Interviewer: The target is an NB-ARC domain-containing protein from Oryza meridionalis: MPLHSLRSLHLGYCGSIPQLPERLGGLTALTEPSIWNCGGIKFLPESIQQLTNLLILDIAACPELKLWCTADENVMKLAHIKRKLSIRA

The starting nanobody, numbered sequentially, is: EVQLVESGGGVVQPGGSLRLSCAASGSDFSINAMAWYRQAPGKQRELVALITSSGRIKSADSVKGRFTISRVNAKDTVYLQMNSLRPEDTALYYCYMYDPGTDSIDDYWGQGTLVTVSS

Backbone model:
Amino acid sequence: MPLHSLRSLHLGYCGSIPQLPERLGGLTALTEPSIWNCGGIKFLPESIQQLTNLLILDIAACPELKLWCTADENVMKLAHIKRKLSIRA
Amino acid sequence: EVQLVESGGGVVQPGGSLRLSCAASGSDFSINAMAWYRQAPGKQRELVALITSSGRIKSADSVKGRFTISRVNAKDTVYLQMNSLRPEDTALYYCYMYDPGTDSIDDYWGQGTLVTVSS
Repeated sequence: MPLHSLRSLHLGYCGSIPQLPERLGGLTALTEPSIWNCGGIKFLPESIQQLTNLLILDIAACPELKLWCTADENVMKLAHIKRKLSIRA
Repeated sequence: EVQLVESGGGVVQPGGSLRLSCAASGSDFSINAMAWYRQAPGKQRELVALITSSGRIKSADSVKGRFTISRVNAKDTVYLQMNSLRPEDTALYYCYMYDPGTDSIDDYWGQGTLVTVSS
């Protein structure tokens, strides 16, 4: 995964984090966020839809978040991602 | 492996119609969300329409009332009926699959089919 920048946000090994804050939507320059091994996160904030510059969303080792991403209503919230989506349990 | 094969693109006059088809293989189509995206020269790729496995639809405001996405699960195929075409609809149209899978969720893109709206 690339190093941290205004265009990239990398969260790794965040087992104790129960949710991402709604303020995430304020990072409007984000293009390539990644979330790794954050087993406590169960959903993405609604503000993810404000990140209209997202090109790539990469999520791994987040089984609850993977489950959330399979529901129809949540699939629709990810339709703004323009290049690649990868979500692994 | 997943394959997405688009067809139906072409050159059409303003006001005309086209129907795009995308045949999918290598995945359980019945659980996938399917979509069409487009990219015009010099512009970012944008969602045109998405249809979920249960049949829910999301469409871009620019195409509402003119384009209709549909799917026929028995044929592993998603369609885009494009009516009242305008020059600004000229773009490369991509089939897209959202595959929730058992172990991972991945997306897949077709190679694109070109739609040109011009005299």

Designer: The structures and binding changes all come from computer predictions, not measurements.

Interviewer: Can you tell me whether S54R/Y98L makes the nanobody a weaker binder?

Designer: Yes, weaker by prediction. In CDR2, Arg54 still touches target Asp72 but lacks serine's hydrogen bond. In CDR3, Leu98 keeps tyrosine's contacts with target Val75 and Leu85, but has no hydroxyl to bond to the Cys69 backbone. Either loss could matter. The starting design remains the incumbent, our best so far.

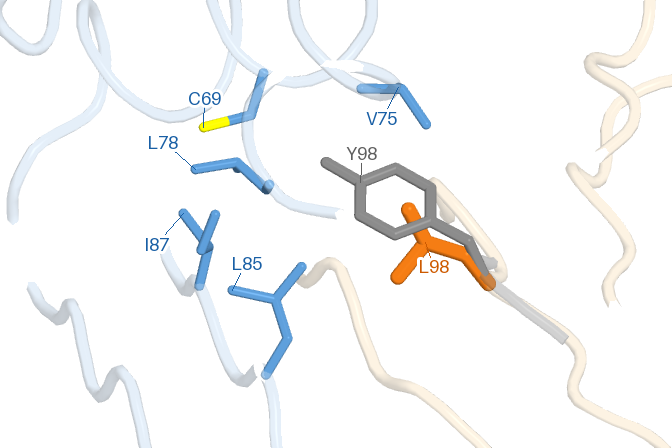
Y98L beside target Cys69, Val75 and Leu85, with the old side chain gray, the new one orange and target residues blue. Here and below, any dashes link polar atoms that lie close in one sampled model; some don't hold up in repeat predictions, and the text doesn't count them.

Interviewer: If Y98I were the only difference from the incumbent, would binding stay the same?

Designer: No, it is predicted to decrease. The variant can't be placed reliably, so its contacts are unknown. Isoleucine is shorter than tyrosine and purely hydrophobic, so it presumably misses the bond to target Cys69.

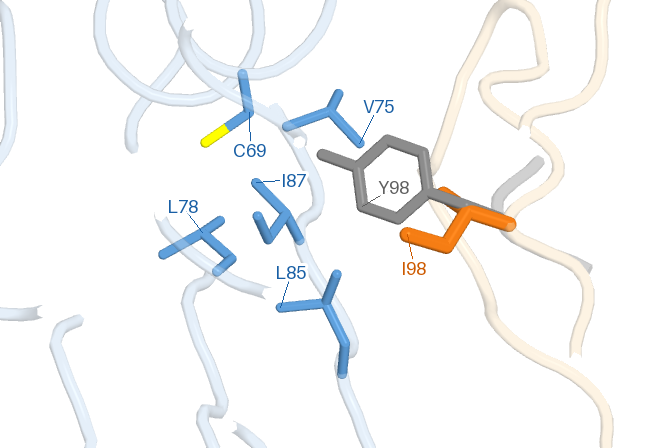
Y98I with target Cys69, Val75, Leu78, Leu85 and Ile87.

Interviewer: Would T102I/I105L/D106Y help or hurt?

Designer: Hurt, the model says, and the pose is uncertain. All three sit in CDR3. In the incumbent, Thr102's backbone bonds to target Lys66, and Asp106 only grazes the target. Ile105 lies against target Lys66, Cys69, Thr70 and Ile87, pairing backbones with Ile87. I can't single out a cause.

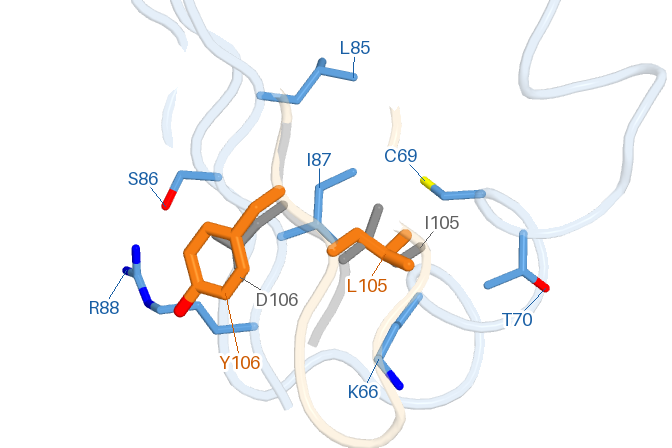
I105L and D106Y near target Lys66, Cys69, Thr70 and Leu85 through Arg88.

Interviewer: Categorise Y98I/D107F: affinity-enhancing, reducing or neutral?

Designer: Strongly affinity-reducing in the prediction, with no trustworthy pose. Asp107, in CDR3, forms a salt bridge with target Lys84, which phenylalanine cannot do. The pair fares worse than Y98I alone, suggesting D107F adds a cost here.

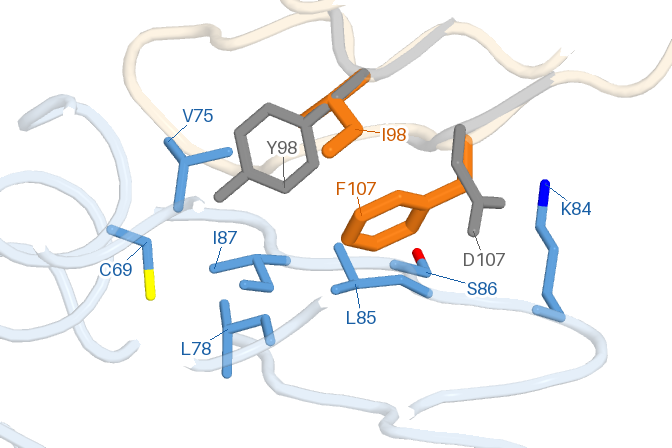
Y98I/D107F laid onto the earlier design's pose, near target Cys69, Val75, Lys84 and Leu85.

Interviewer: Characterise the effect of R56K/I57T/G101K.

Designer: Very unfavourable: computed binding suffers badly. In the incumbent's CDR2, Arg56 rests against target Met76 and Ile57 brushes it, while CDR3's Gly101 skims target Lys66. A lysine there might repel Lys66 or restrict the loop, but without a dependable pose that is speculation.

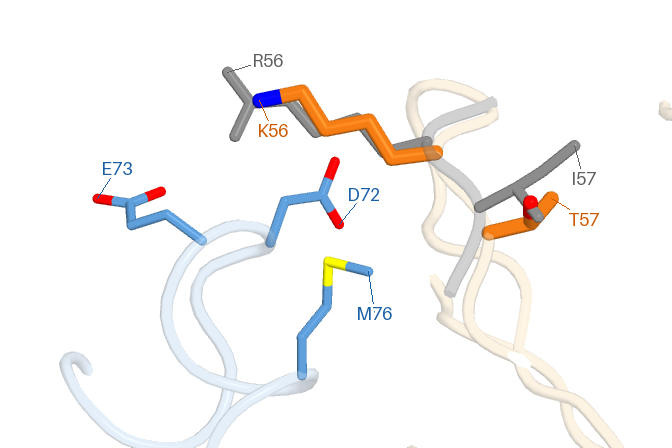
R56K and I57T with target Asp72, Glu73 and Met76.

Interviewer: Real talk, is P100I bad news for binding?

Designer: No, good news: predicted binding rises, and this becomes the incumbent. Pro100 in CDR3 sits against target Thr70, whereas isoleucine makes only a glancing contact, so the contacts don't explain the gain. Perhaps removing proline's rigid ring lets the loop settle better.

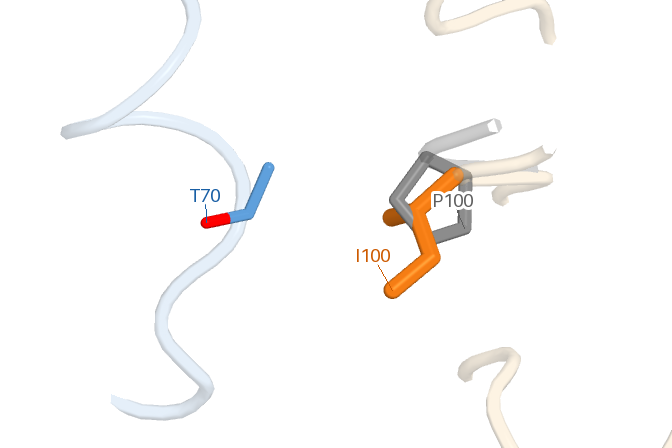
P100I beside target Thr70.

Interviewer: Does D107F alone make this incumbent a weaker binder?

Designer: Yes, far weaker in the model. Phe107 lies along target Arg83, Lys84 and Leu85, but gives up aspartate's salt bridge to Lys84 and the hydrogen bonds to Leu85's backbone. Framework Gln44 also leaves target Lys82. In this setting, the ring apparently doesn't repay those losses.

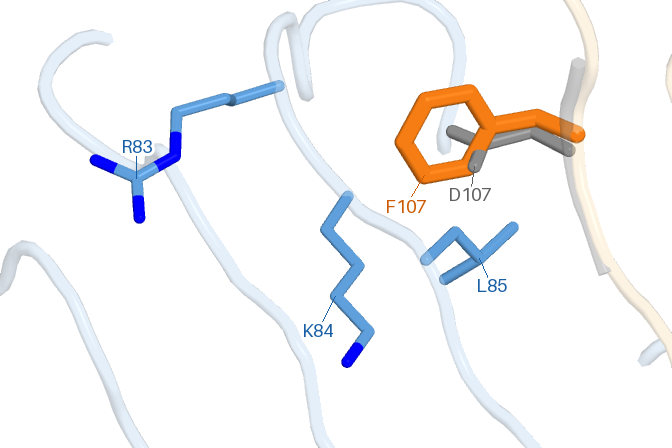
D107F with target Arg83, Lys84 and Leu85.

Interviewer: With D103S/I105L/D107S as the only differences, would binding hold steady?

Designer: No, it is expected to fall sharply. Within CDR3, Ser103 gains a backbone hydrogen bond to target Lys66, and Leu105 keeps its pairing with target Ile87 while trading Cys69 for Thr70. Ser107 retains the bonds to target Leu85 but loses the Lys84 salt bridge. That loss is a plausible cause, though not an isolated one.

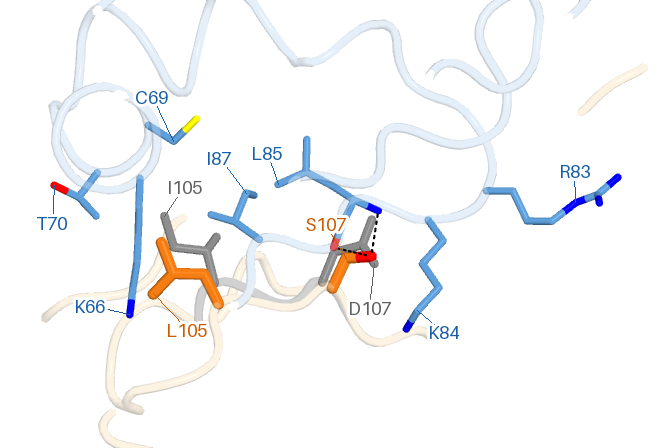
I105L and D107S near target Lys66, Cys69, Thr70, Lys84, Leu85 and Ile87.

Interviewer: Would Y98W help or hurt the interaction?

Designer: Hurt, and badly, according to the prediction. No reliable pose emerges. Tryptophan is aromatic too, but its larger rings may not fit beside target Val75 and Leu85, and its hydrogen-bond donor sits differently from tyrosine's.

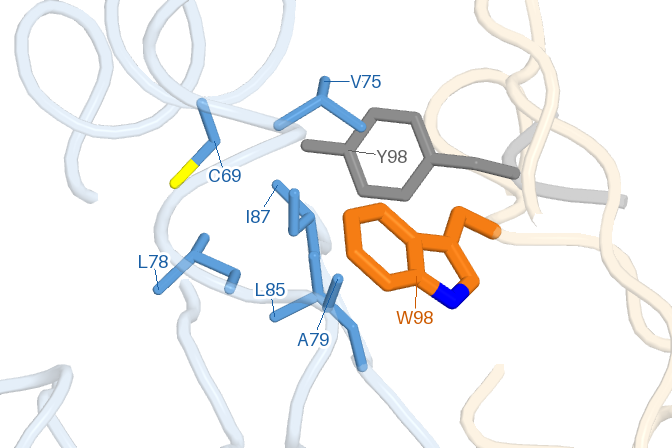
Y98W with target Cys69, Val75, Leu78, Ala79, Leu85 and Ile87.

Interviewer: Which category does Y98E fall into?

Designer: Predicted to be heavily affinity-reducing, again with an unresolved pose. Glutamate would bring a charge into a hydrophobic patch and, being ionised, cannot donate a hydrogen bond to target Cys69's backbone. Polarity alone seems insufficient.

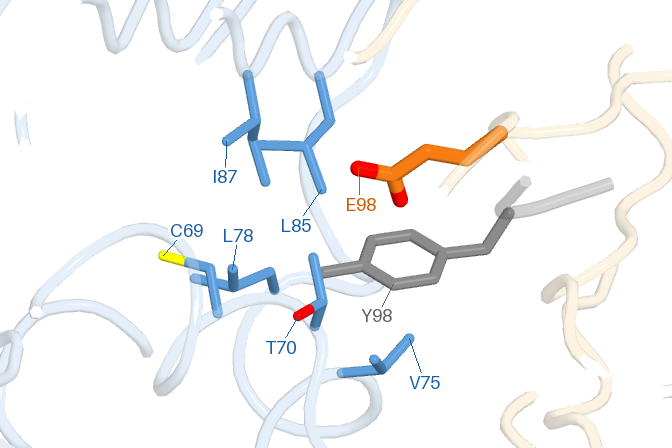
Y98E near target Cys69, Thr70, Val75, Leu78 and Leu85.

Interviewer: How would you characterise K58R/Y98F?

Designer: Highly unfavourable for modelled binding. The incumbent's Lys58, in CDR2, touches target Met76 and bonds to its backbone. Arginine keeps the charge with a bulkier tip, while Phe98 keeps the ring without the hydroxyl. The variant's placement is uncertain, and either mutation could be responsible.

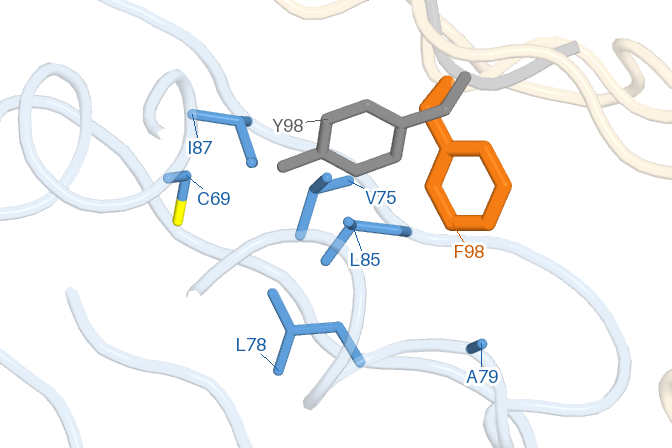
Y98F with target Cys69, Val75, Leu78, Leu85 and Ile87.

Interviewer: Honestly, is S104I/D107F bad news?

Designer: No, predicted binding improves, giving a new incumbent. In CDR3, Ser104 meets only target Arg88, while Ile104 reaches Ser86 too. Phe107 forfeits the salt bridge but now spans target Ile81 through Leu85, and framework Arg45 gains a backbone bond to target Lys82.

D107F alone does badly against the same incumbent, so S104I makes the difference here. Isoleucine favours extended backbones and may seat the loop along the target's strand so that the ring fits. S104I isn't tried alone, so I can't say whether Phe107 itself helps.

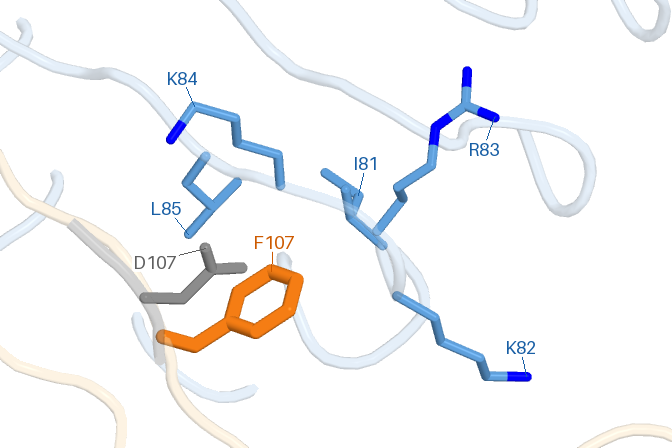
D107F with target Ile81, Lys82, Arg83, Lys84 and Leu85.

Interviewer: Would Y98I weaken the binder in this new background?

Designer: Yes, greatly, by prediction. Here Tyr98 contacts target Leu78 as well as Val75 and Leu85, and still bonds to Cys69. With isoleucine the pose is once more doubtful, so the remodelled loop seems to need tyrosine just as much.

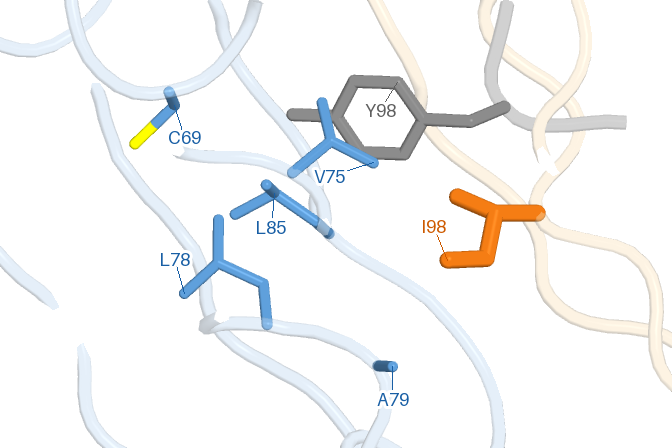
Y98I near target Cys69, Val75, Leu78, Ala79 and Leu85.

Interviewer: If only S53R/D99E/D106Q changed, would binding remain the same?

Designer: No, the model has it increasing, and this becomes the incumbent. The mutated residues hardly explain why. In CDR2, Arg53 loses serine's hydrogen bond to target Asp72. In CDR3, position 99 has no steady contact either way, and Gln106 gives up aspartate's salt bridge to target Lys84 and bond to Leu85.

Elsewhere, binder Arg56 gains a salt bridge to target Glu73, and binder Tyr37 and Thr52 meet target Lys82 and Met76 respectively, though some other contacts go. The benefit may be indirect, and no single mutation can claim it.

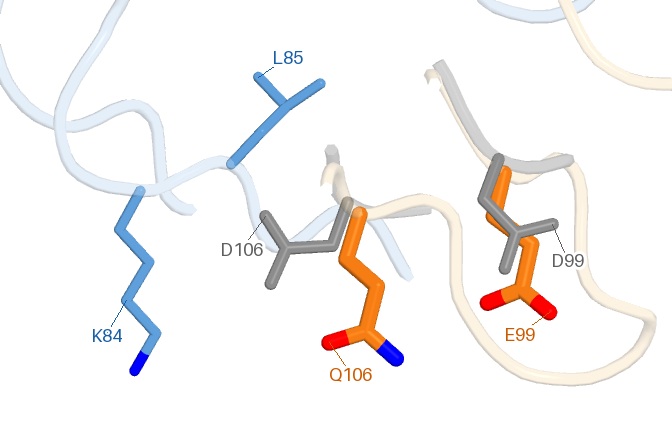
D99E and D106Q with target Lys84 and Leu85.

Interviewer: Does Y98W/Q106D help or hurt?

Designer: It hurts computed binding severely, leaving no credible pose. Aspartate could in principle restore the bridge to target Lys84, where Gln106 merely brushes Leu85. But the pair also removes Tyr98, and Y98W's earlier result makes it the likelier cause.

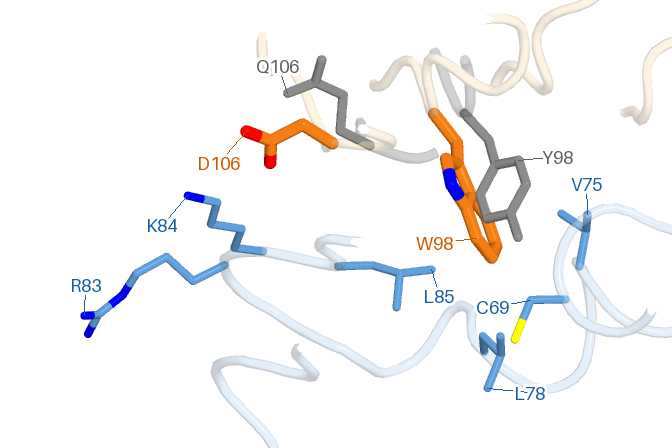
Y98W and Q106D near target Cys69, Val75, Leu78, Lys84 and Leu85.

Interviewer: Categorise L50W/S54N/R56Y.

Designer: Sharply affinity-reducing, as modelled. All three are in CDR2. Leu50 only skirts the target, whereas Trp50 presses against target Asp72, Glu73 and Met76. Asn54 and Tyr56 make no steady contact, losing the Asp72 hydrogen bond and the Glu73 salt bridge. The pose shifts, and framework Tyr37 and Arg45 lose their bonds to target Ala79 and Lys82. Tryptophan's bulk may be displacing the binder, but the polar losses could matter equally.

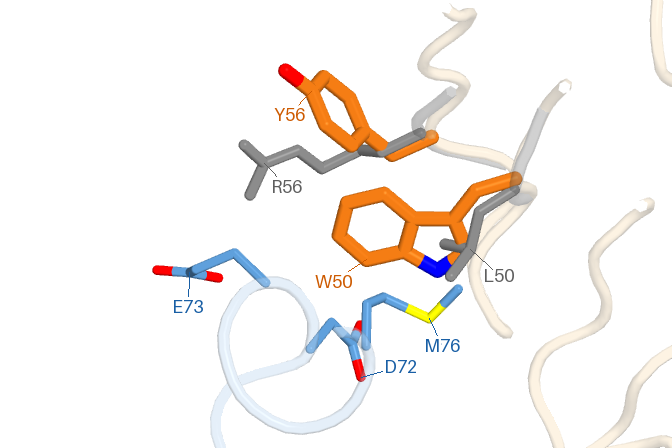
L50W and R56Y with target Asp72, Glu73 and Met76, the old binder laid onto the new pose.

Interviewer: And the effect of Y98F/F107Y?

Designer: Very unfavourable: predicted binding drops steeply. Phe98 still touches target Val75 and Leu85 but loses the Cys69 bond. Tyr107 gains hydrogen bonds to the backbone of target Arg83 and Lys84, yet no longer reaches Ile81 or Lys82. Framework Tyr37, Arg45 and Trp109 also lose interactions with Lys82. Both mutations may contribute, and the incumbent stands.

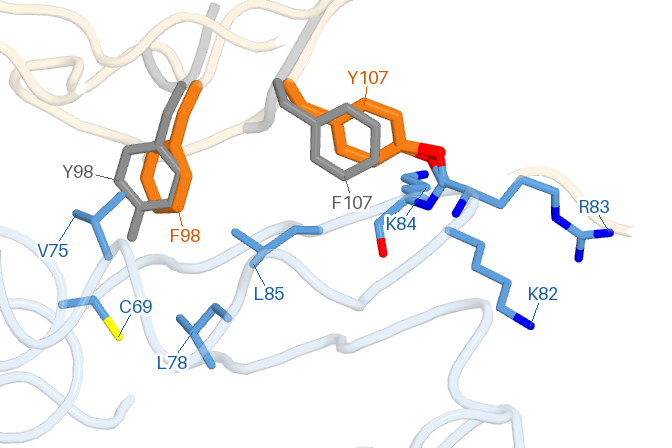
Y98F and F107Y near target Cys69, Val75, Lys82, Arg83, Lys84 and Leu85.

Interviewer: Which design comes out best overall?

Designer: The one carrying S53R/D99E/P100I/S104I/D106Q/D107F. It is predicted to bind far better than the start, with a confidently modelled interface: EVQLVESGGGVVQPGGSLRLSCAASGSDFSINAMAWYRQAPGKQRELVALITRSGRIKSADSVKGRFTISRVNAKDTVYLQMNSLRPEDTALYYCYMYEIGTDIIQFYWGQGTLVTVSS

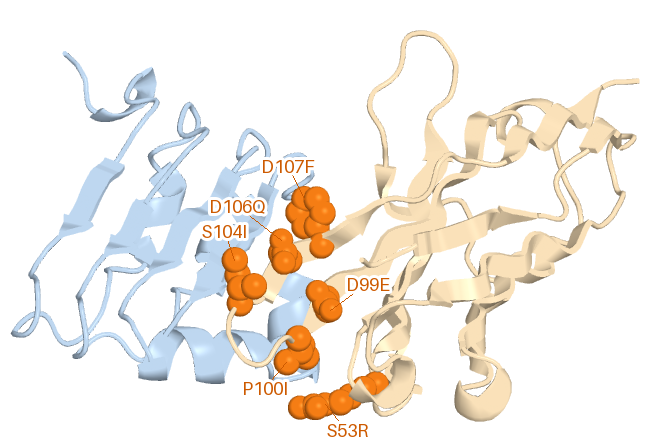
The final complex, target pale blue and binder pale orange, with side chains that differ from the start as orange spheres.

Interviewer: So what does this target want from a binder?

Designer: The predictions favour tyrosine at binder position 98, its ring against target Val75 and Leu85 and its hydroxyl bonded to Cys69's backbone. Every variant replacing it fares worse.

Along the target's strand, they favour hydrophobic CDR3 side chains: Ile104 over target Ser86 and Arg88, Ile105 pairing backbones with Ile87, and Phe107 across Ile81 to Leu85. Phe107 succeeds only alongside Ile104; otherwise aspartate's salt bridge is preferred. Isoleucine also beats proline at binder position 100.

On the helical side, the best design offers small hydroxyl residues, Thr52 and Ser54, to target Asp72, and positive ones, Arg56 and Lys58, to Glu73 and the Met76 backbone. Framework Tyr37, Arg45 and Trp109 hold the target's loop at Ala79 and Lys82.

The predictions argue against replacing Tyr98, removing Asp107's charge without support from the rest of the loop, and combining extra bulk in CDR2 with the loss of its polar contacts.